Researcher: The target is the thiamine biosynthesis protein ThiS from Thermodesulfobacteriota, and the site spans strands and neighbouring loops.

The target sequence is: MRITVNGQPETTTARTIDQLIFGKGLIPERLVVEHNRVVVPQAQWPDSQLQEDDVLELLSFVGGG

The starting nanobody, numbered sequentially rather than by an antibody scheme, is: EVQLVESGGRLVRTGGSLRLSCAASGDISRIRMSGWFRQAPGKEREVVAEINLIYDTPWHADFVKGRFTISRDNAKNTVYLQMNSLKPEDTAVYYCAALVLRPDGNKVVHWGQGTQVTVSS

In silico complex, binder last:
């Protein structure tokens, strides 16, 4: 399925936010996730289904300063 | 605009404890995460700890786990770093950082000016 992550198009086989985050090797405690402009708490990620053309913002300090 | 002011850095002996504070002011409603970073002379800035301000979820780098604890006080808009069992290698300038999601969707990181922590033998 095609989605947009941090403004960049990508293709994923993940079905949930949980699968997407762990598939990227990201540390959940270091992220704030917005799914289609709505903040989604970590506890809800396993039940948060991804759909074609979904927009995700994965917010972290990545890249350092 | 977000402004961050660190305080509490000083000279302590090995094995000592210290608490750093980071007071946030200005347009603070969109801060999503806060963190503590440090930079020793001749080294790159490195992450020490982060806290998710949406659900108060902390994260600590492995080299400080069990010794440092990040926390916050929402009423004071202040984030803390409790540092215990300090070692000479913890000597650095400690910086507070805030990750802000702007209304236009852009991310911005704001930095404080830093506070010096020196751990003597």
């Amino acid at each position: 399925m095609r989605i947009t992550v941090n403004g960049q198009p990508e293709t994923t086989t993940a079905r949930t936010i949980d699968q997407l985050i762990f598939g990227k090797g990201l540390i959940p405690e270091r992220l704030v996730v917005e799914h289609n402009r709505v903040v989604v708490p970590q506890a809800q990620w396993p039940d948060s289904q991804l759909q074609e053309d979904d927009v995700l913002e994965l917010l972290s300090f990545v890249g350092g300063g | 605009e977000v402004q961050l002011v660190e305080s509490g850095g000083r000279l302590v002996r090995t094995g000592g404890s210290l608490r750093l504070s980071c007071a946030a002011s200005g347009d603070i409603s969109r801060i999503r995460m806060s963190g503590w970073f440090r930079q020793a002379p001749g080294k790159e800035r490195e992450v020490v700890a982060e806290i998710n301000l949406i659900y108060d979820t902390p994260w600590h780098a492995d080299f400080v786990k069990g010794r440092f604890t990040i926390s916050r006080d929402n009423a004071k808009n202040t984030v803390y770093l409790q540092m215990n069992s300090l070692k000479p290698e913890d000597t650095a300038v400690y910086y507070c950082a805030a990750l802000v999601l702007r209304p236009d969707g852009n991310k911005v990181v704001h930095w404080g000016q830093g506070t010096q922590v020196t751990v003597s033998s």

Modeller: Target F61 sits among binder M33, F37, E50, A97, L99 and V109. The binder's CDR2 loop meets the target from E29 to V32, while CDR3 covers target L59. All structures and outcomes here are computed from modelled interfaces, not measured. Each candidate modifies the working design, initially this nanobody, and its swaps carry forward only if predicted binding improves.

Researcher: Take G35Y in CDR1 with A97W in CDR3. G35 grazes target F61, and A97 rests against it. Is this candidate a stronger binder?

Modeller: No, it is predicted to be far weaker, with no reliable placement on the target. Two large rings may crowd the space that target F61 occupies.

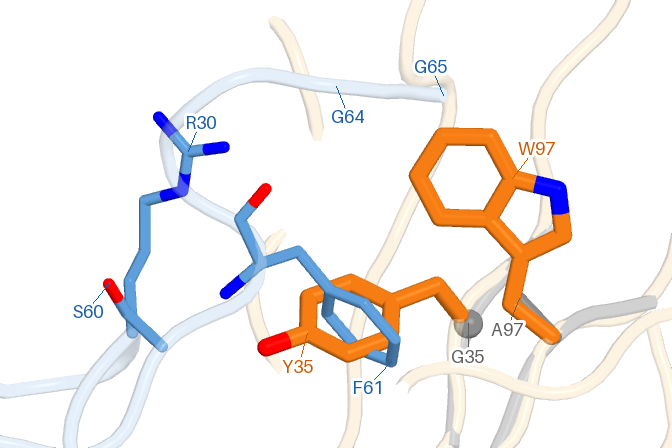
A97W and G35Y are overlaid on the earlier pose near target F61, with old side chains gray, new ones orange and target residues blue. The close-ups each come from a single predicted structure, whose polar contacts are dashed; the description keeps to bonds found in a majority of the models.

Researcher: In CDR2, N52 hydrogen-bonds to target L31's backbone, Y55 touches target P41, and W59 lies against target E29 and R30. Would N52W, Y55V and W59H change binding?

Modeller: Yes, predicted binding is much weaker. No trustworthy pose emerges, so contacts cannot tell us which swap is responsible.

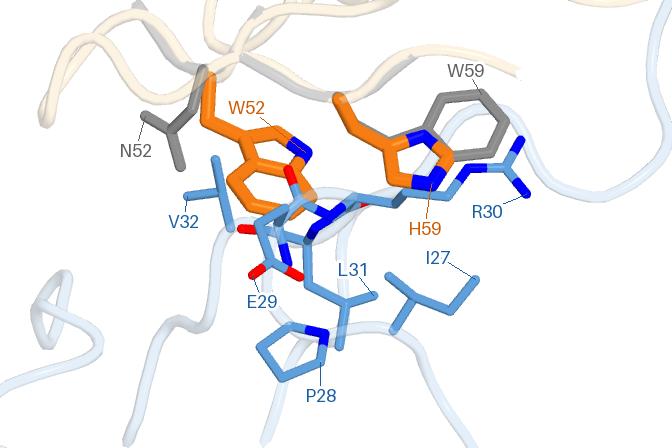
N52W and W59H are overlaid on the earlier pose beside target I27 through V32.

Researcher: A98 in CDR3 only brushes target F61. What is the expected outcome of A98M?

Modeller: Probably unchanged binding, so A98 stays. Methionine also hardly reaches that ring, suggesting the extra length adds little useful surface. A backbone hydrogen bond appears between binder P103 and target R37, without evident benefit.

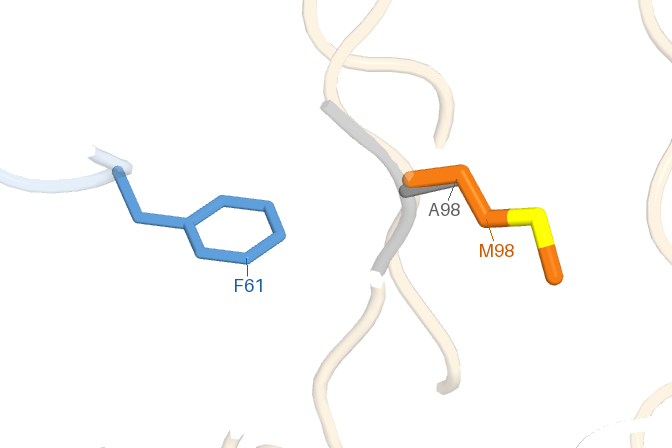
A98M is shown beside target F61.

Researcher: M33 in CDR1 contacts target R30, L31, V32 and F61. In CDR2, P58 grazes target E29, and W59 meets target E29 and R30. Do M33H, P58R and W59Q make a stronger binder?

Modeller: No, a far weaker one in the prediction, with no dependable pose. Making two packing side chains more polar may be costly, though neither is tested alone.

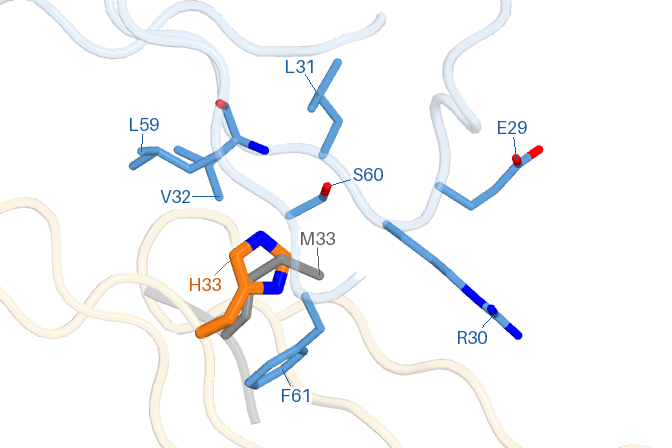
M33H is shown among target R30, L31, V32 and F61.

Researcher: R32 in CDR1 touches target V32 and forms a salt bridge with target E34. G35 skims target F61, and L99 in CDR3 covers target L59, S60 and F61. Would R32Y, G35Y and L99T alter binding?

Modeller: Yes, modelled binding falls sharply, and the pose is unresolved. Both candidates containing G35Y fare badly, which hints at crowding, but losing the charge or the leucine's packing could also matter.

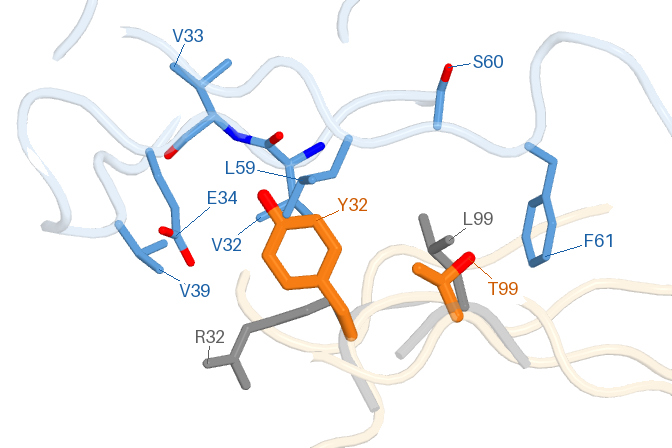
R32Y and L99T are overlaid on the earlier pose near target V32, E34, L59 and F61.

Researcher: N52 bonds to target L31's backbone. In CDR3, L101 touches target E34 and L59, and K107 touches that same L59. What should we expect from N52L, L101R and K107F?

Modeller: Probably diminished binding, with a shifted pose. L52 meets target V32, E34 and L59. R101 pairs with target E57 and bonds to target N6's backbone, while F107 lies on target N6 and L59. Binder M33 leaves target R30 and V32, so the new contacts may come at the expense of the original fit.

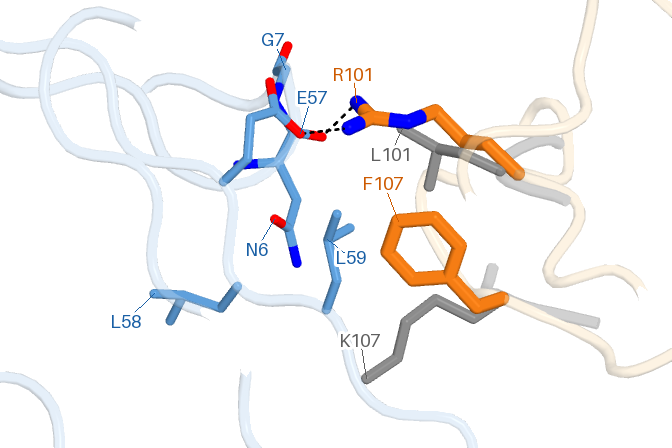
K107F and L101R are shown near target N6, E57 and L59, with the old binder overlaid on the new pose.

Researcher: Is N52L alone, replacing that backbone-bonding asparagine, stronger than the working design?

Modeller: Yes, it is predicted to be stronger, and it becomes the working design. L52 nestles against target E29, R30, L31 and V32. Broad nonpolar packing apparently outweighs the hydrogen bond, since even charged residues offer carbon surface. This also suggests that the previous setback involves the accompanying CDR3 swaps.

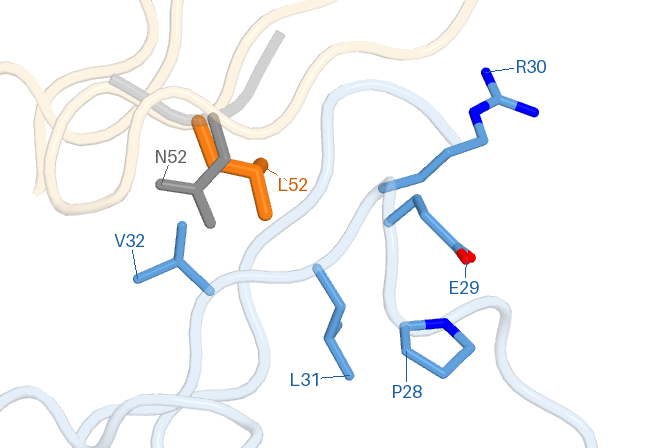
N52L is shown against target P28 through V32.

Researcher: Binder R32 now touches target V32, V39 and L59 and pairs with E34. Binder L101 meets target E34, E57 and L59. Binder K107 bonds to target S60's backbone and touches G65. Would R32V, L101V and K107R bind any differently?

Modeller: Yes, more strongly by prediction, and all three carry forward. Binder V32 scarcely reaches target V32, and V101 keeps target L59. R107 forms a salt bridge with target E57, hydrogen-bonds to target L58's backbone and rests on L59. Arginine's broad charged tip plausibly suits this strand, although the gain belongs to the swaps as a group.

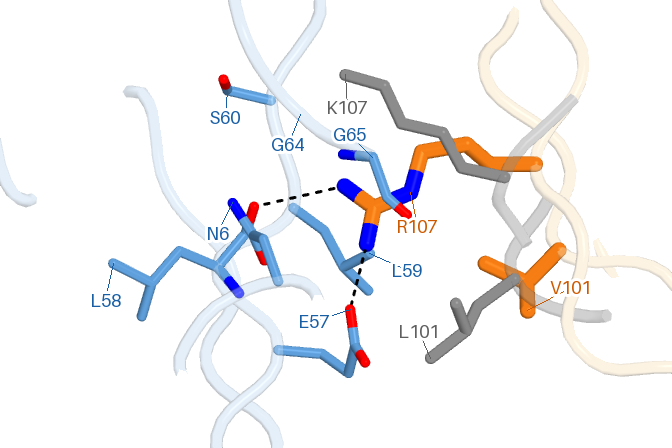
K107R and L101V are shown near target E57, L58 and L59.

Researcher: I54 in CDR2 contacts target V32, and V109 in CDR3 contacts target F61. What is expected from I54F with V109M?

Modeller: Probably weaker binding. F54 meets target V39 instead of V32, while M109 remains on target F61. The larger side chains may fit less neatly, but the contacts give no clear explanation.

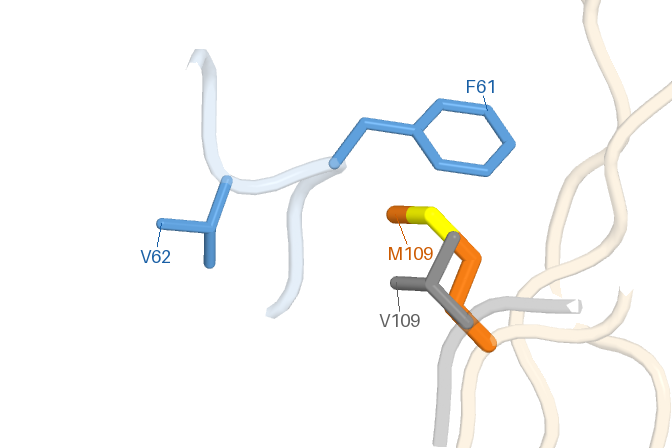
V109M is shown beside target F61 and V62.

Researcher: L52 currently lies against target E29, R30 and L31. Is the L52E candidate stronger?

Modeller: No, it is computed to be weaker. E52 gives up that packing and only grazes target V32. A carboxylate is costly to bury, and nearby target E29 may repel it.

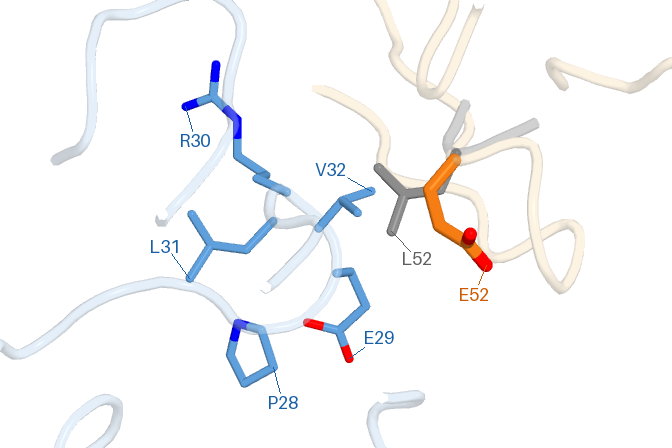
L52E is shown beside target P28 through V32.

Researcher: L52 sits on that same loop, and W59 shares target E29 and R30 with it. Would L52K with W59V change binding?

Modeller: Yes, it is predicted to weaken greatly. K52 hydrogen-bonds to target Q42 and the backbones of target P28 and L31, and V59 still touches target E29 and R30. Elsewhere, binder R107 loses its salt bridge. The new bonds may not repay stripping water from lysine, and valine offers less surface than tryptophan.

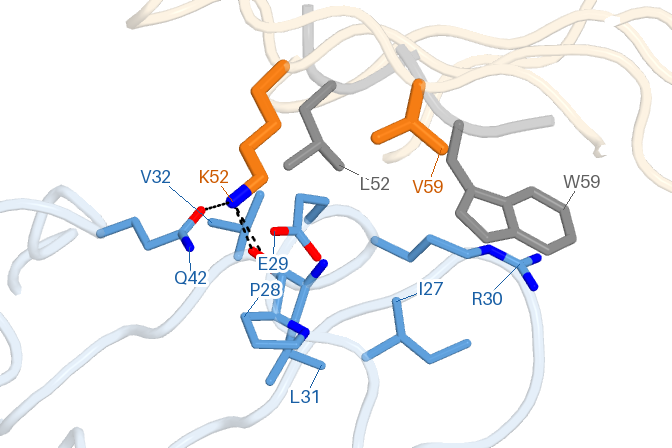
L52K and W59V are shown near target P28, E29, R30, L31 and Q42.

Researcher: S34 in CDR1 brushes target F61, L52 covers target E29 through L31, and I54 touches target V32. What is the expected outcome of S34A, L52N and I54L?

Modeller: Probably diminished binding. A34 stays peripheral, L54 contacts target V32 and V39, and N52 recovers its bond to target L31's backbone. Losing leucine's packing at 52 is a likely contributor, though binder R107's salt bridge also disappears.

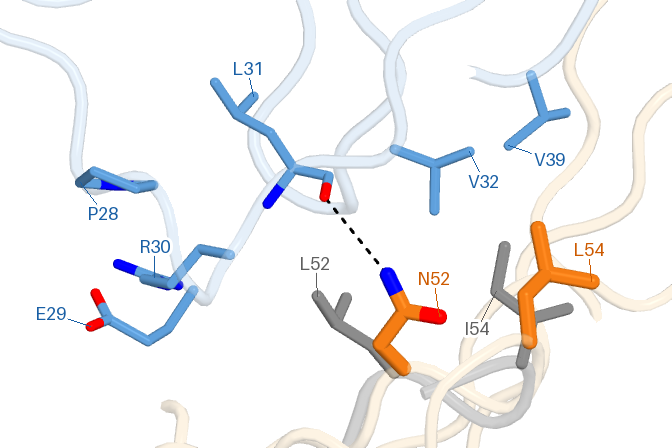
L52N and I54L are shown near target L31, V32 and V39.

Researcher: With S34 at the fringe of target F61 and W59 on target E29 and R30, do S34F and W59Y give a stronger binder?

Modeller: No, predicted binding is weaker. F34 gains no real contact, Y59 keeps only target R30, and binder L52 loses its contact with that arginine. Thinner coverage of the loop may be the cause, but neither swap is isolated.

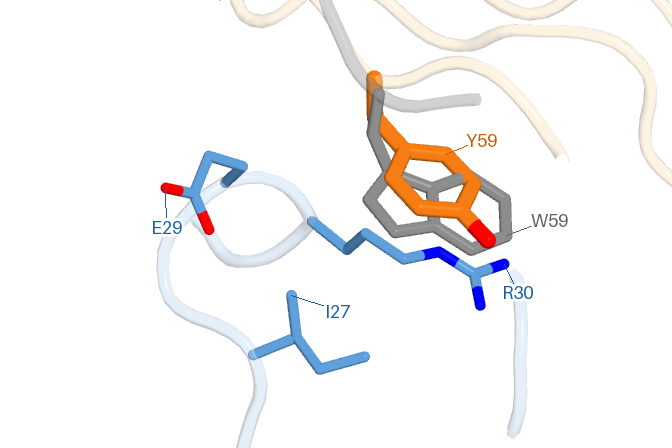
W59Y is shown beside target I27, E29 and R30.

Researcher: M33 now touches target V32, L59, S60 and F61, and L99 shares the last three. Would M33I with L99F make any difference?

Modeller: Yes, modelled binding is stronger, and both enter the working design. I33 rests on target S60 and F61, while F99 covers target L59, S60 and F61. Binder E50 also gains packing against target R30, and R107 against target N6. An aromatic ring may fill this hydrophobic patch more fully.

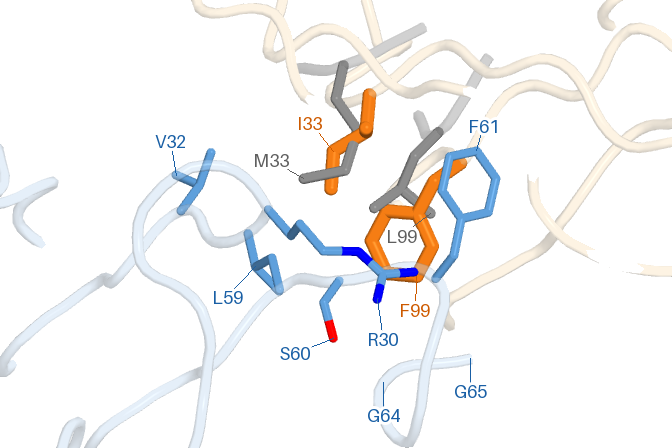
M33I and L99F are shown near target L59, S60 and F61.

Researcher: L52 now spans target E29 through V32. What should we expect from L52K alone?

Modeller: Probably greatly diminished binding. K52 bonds to the backbones of target P28 and L31 and retains much of the packing, while binder T57 loses target E29. With either charge faring worse than leucine here, the cost of burying a charge is a reasonable explanation.

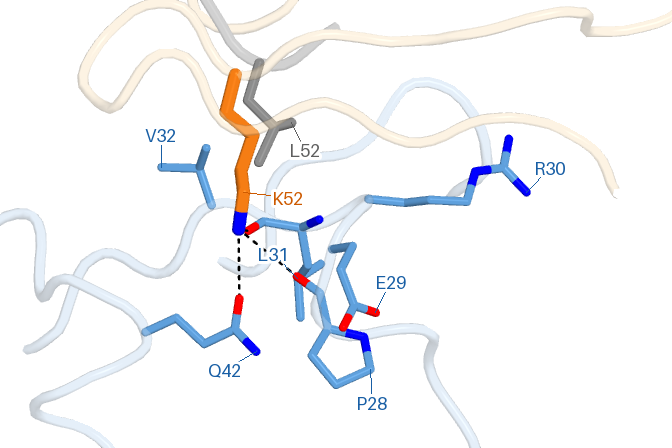
L52K is shown beside target P28 through V32 and Q42.

Researcher: In CDR2, I54 now only skims target V32 and V39, and T57 touches target E29. V109 leans on target F61. Is a candidate with I54T, T57L and V109L stronger?

Modeller: No, it is predicted to be far weaker, and no credible pose results. The longer leucines might crowd their neighbours, but there are no contacts to confirm that.

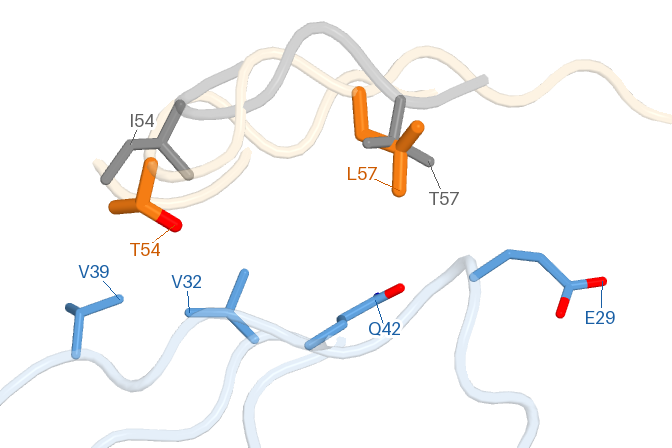
T57L and I54T are shown near target E29, V32, V39 and Q42.

Researcher: S34 and G35 both lightly touch target F61, while W59 covers target E29 and R30. Would S34G, G35E and W59Y affect binding?

Modeller: Yes, computed binding drops steeply, leaving the placement uncertain. Glutamate could put bulk and charge beside target F61. Every candidate that enlarges binder G35 fares badly, although each carries other swaps too.

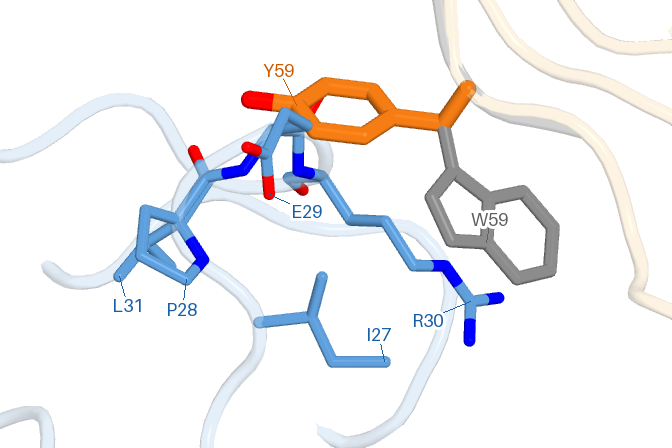
W59Y is overlaid on the earlier pose beside target I27 through L31.

Researcher: I33 contacts target S60 and F61, and S34 grazes that ring. What is the expected outcome of I33M with S34V?

Modeller: Probably unchanged binding, so neither is kept. M33 adds target L59, V34 remains marginal, and binder R107 loses a bond to target G64's backbone. Methionine seems about as suitable as isoleucine, which points tentatively to F99 as the source of the earlier gain, though S34V clouds the comparison.

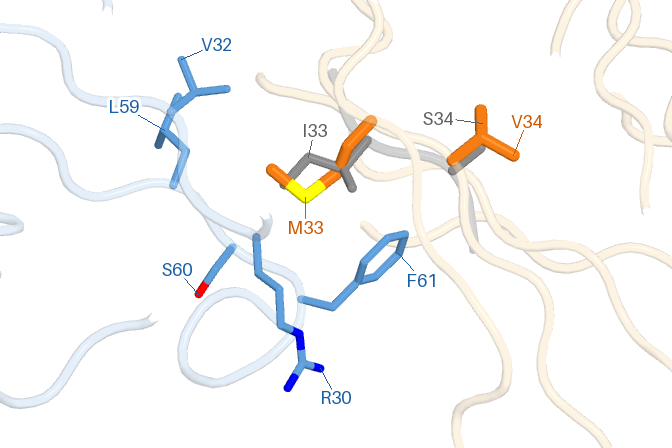
I33M and S34V are shown near target L59, S60 and F61.

Researcher: Which design is best overall?

Modeller: The one carrying R32V, M33I, N52L, L99F, L101V and K107R. It is predicted to bind far better than the start, with moderate confidence in its interface.

Its sequence is: EVQLVESGGRLVRTGGSLRLSCAASGDISRIVISGWFRQAPGKEREVVAEILLIYDTPWHADFVKGRFTISRDNAKNTVYLQMNSLKPEDTAVYYCAAFVVRPDGNRVVHWGQGTQVTVSS

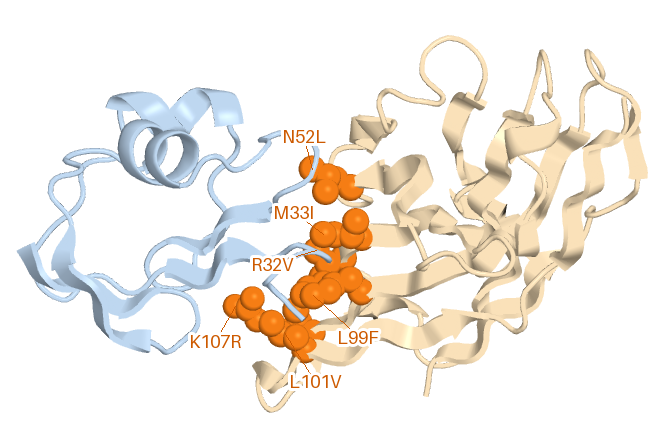
The whole final complex shows the target in pale blue and the binder in pale orange, with side chains that differ from the start as orange spheres.

Researcher: What does this target want from a binder?

Modeller: The predictions favor a mostly hydrophobic enclosure for target F61, built from binder F37, F99, V109, a small A97, and isoleucine or methionine at 33. Against the target's E29 to V32 stretch they favor leucine at binder 52, the best-supported single choice, flanked by T57, the broad ring of W59, and E50 pairing with target R30. Binder R107 supplies a positive charge for target E57 and backbone hydrogen bonds, in combination with compact valines at binder 32 and 101.

They disfavor charge at binder 52, even when it adds hydrogen bonds. Less certainly, because those swaps come in groups, they also disfavor smaller replacements for binder W59 and added bulk at binder 35, 97 or 109, around target F61.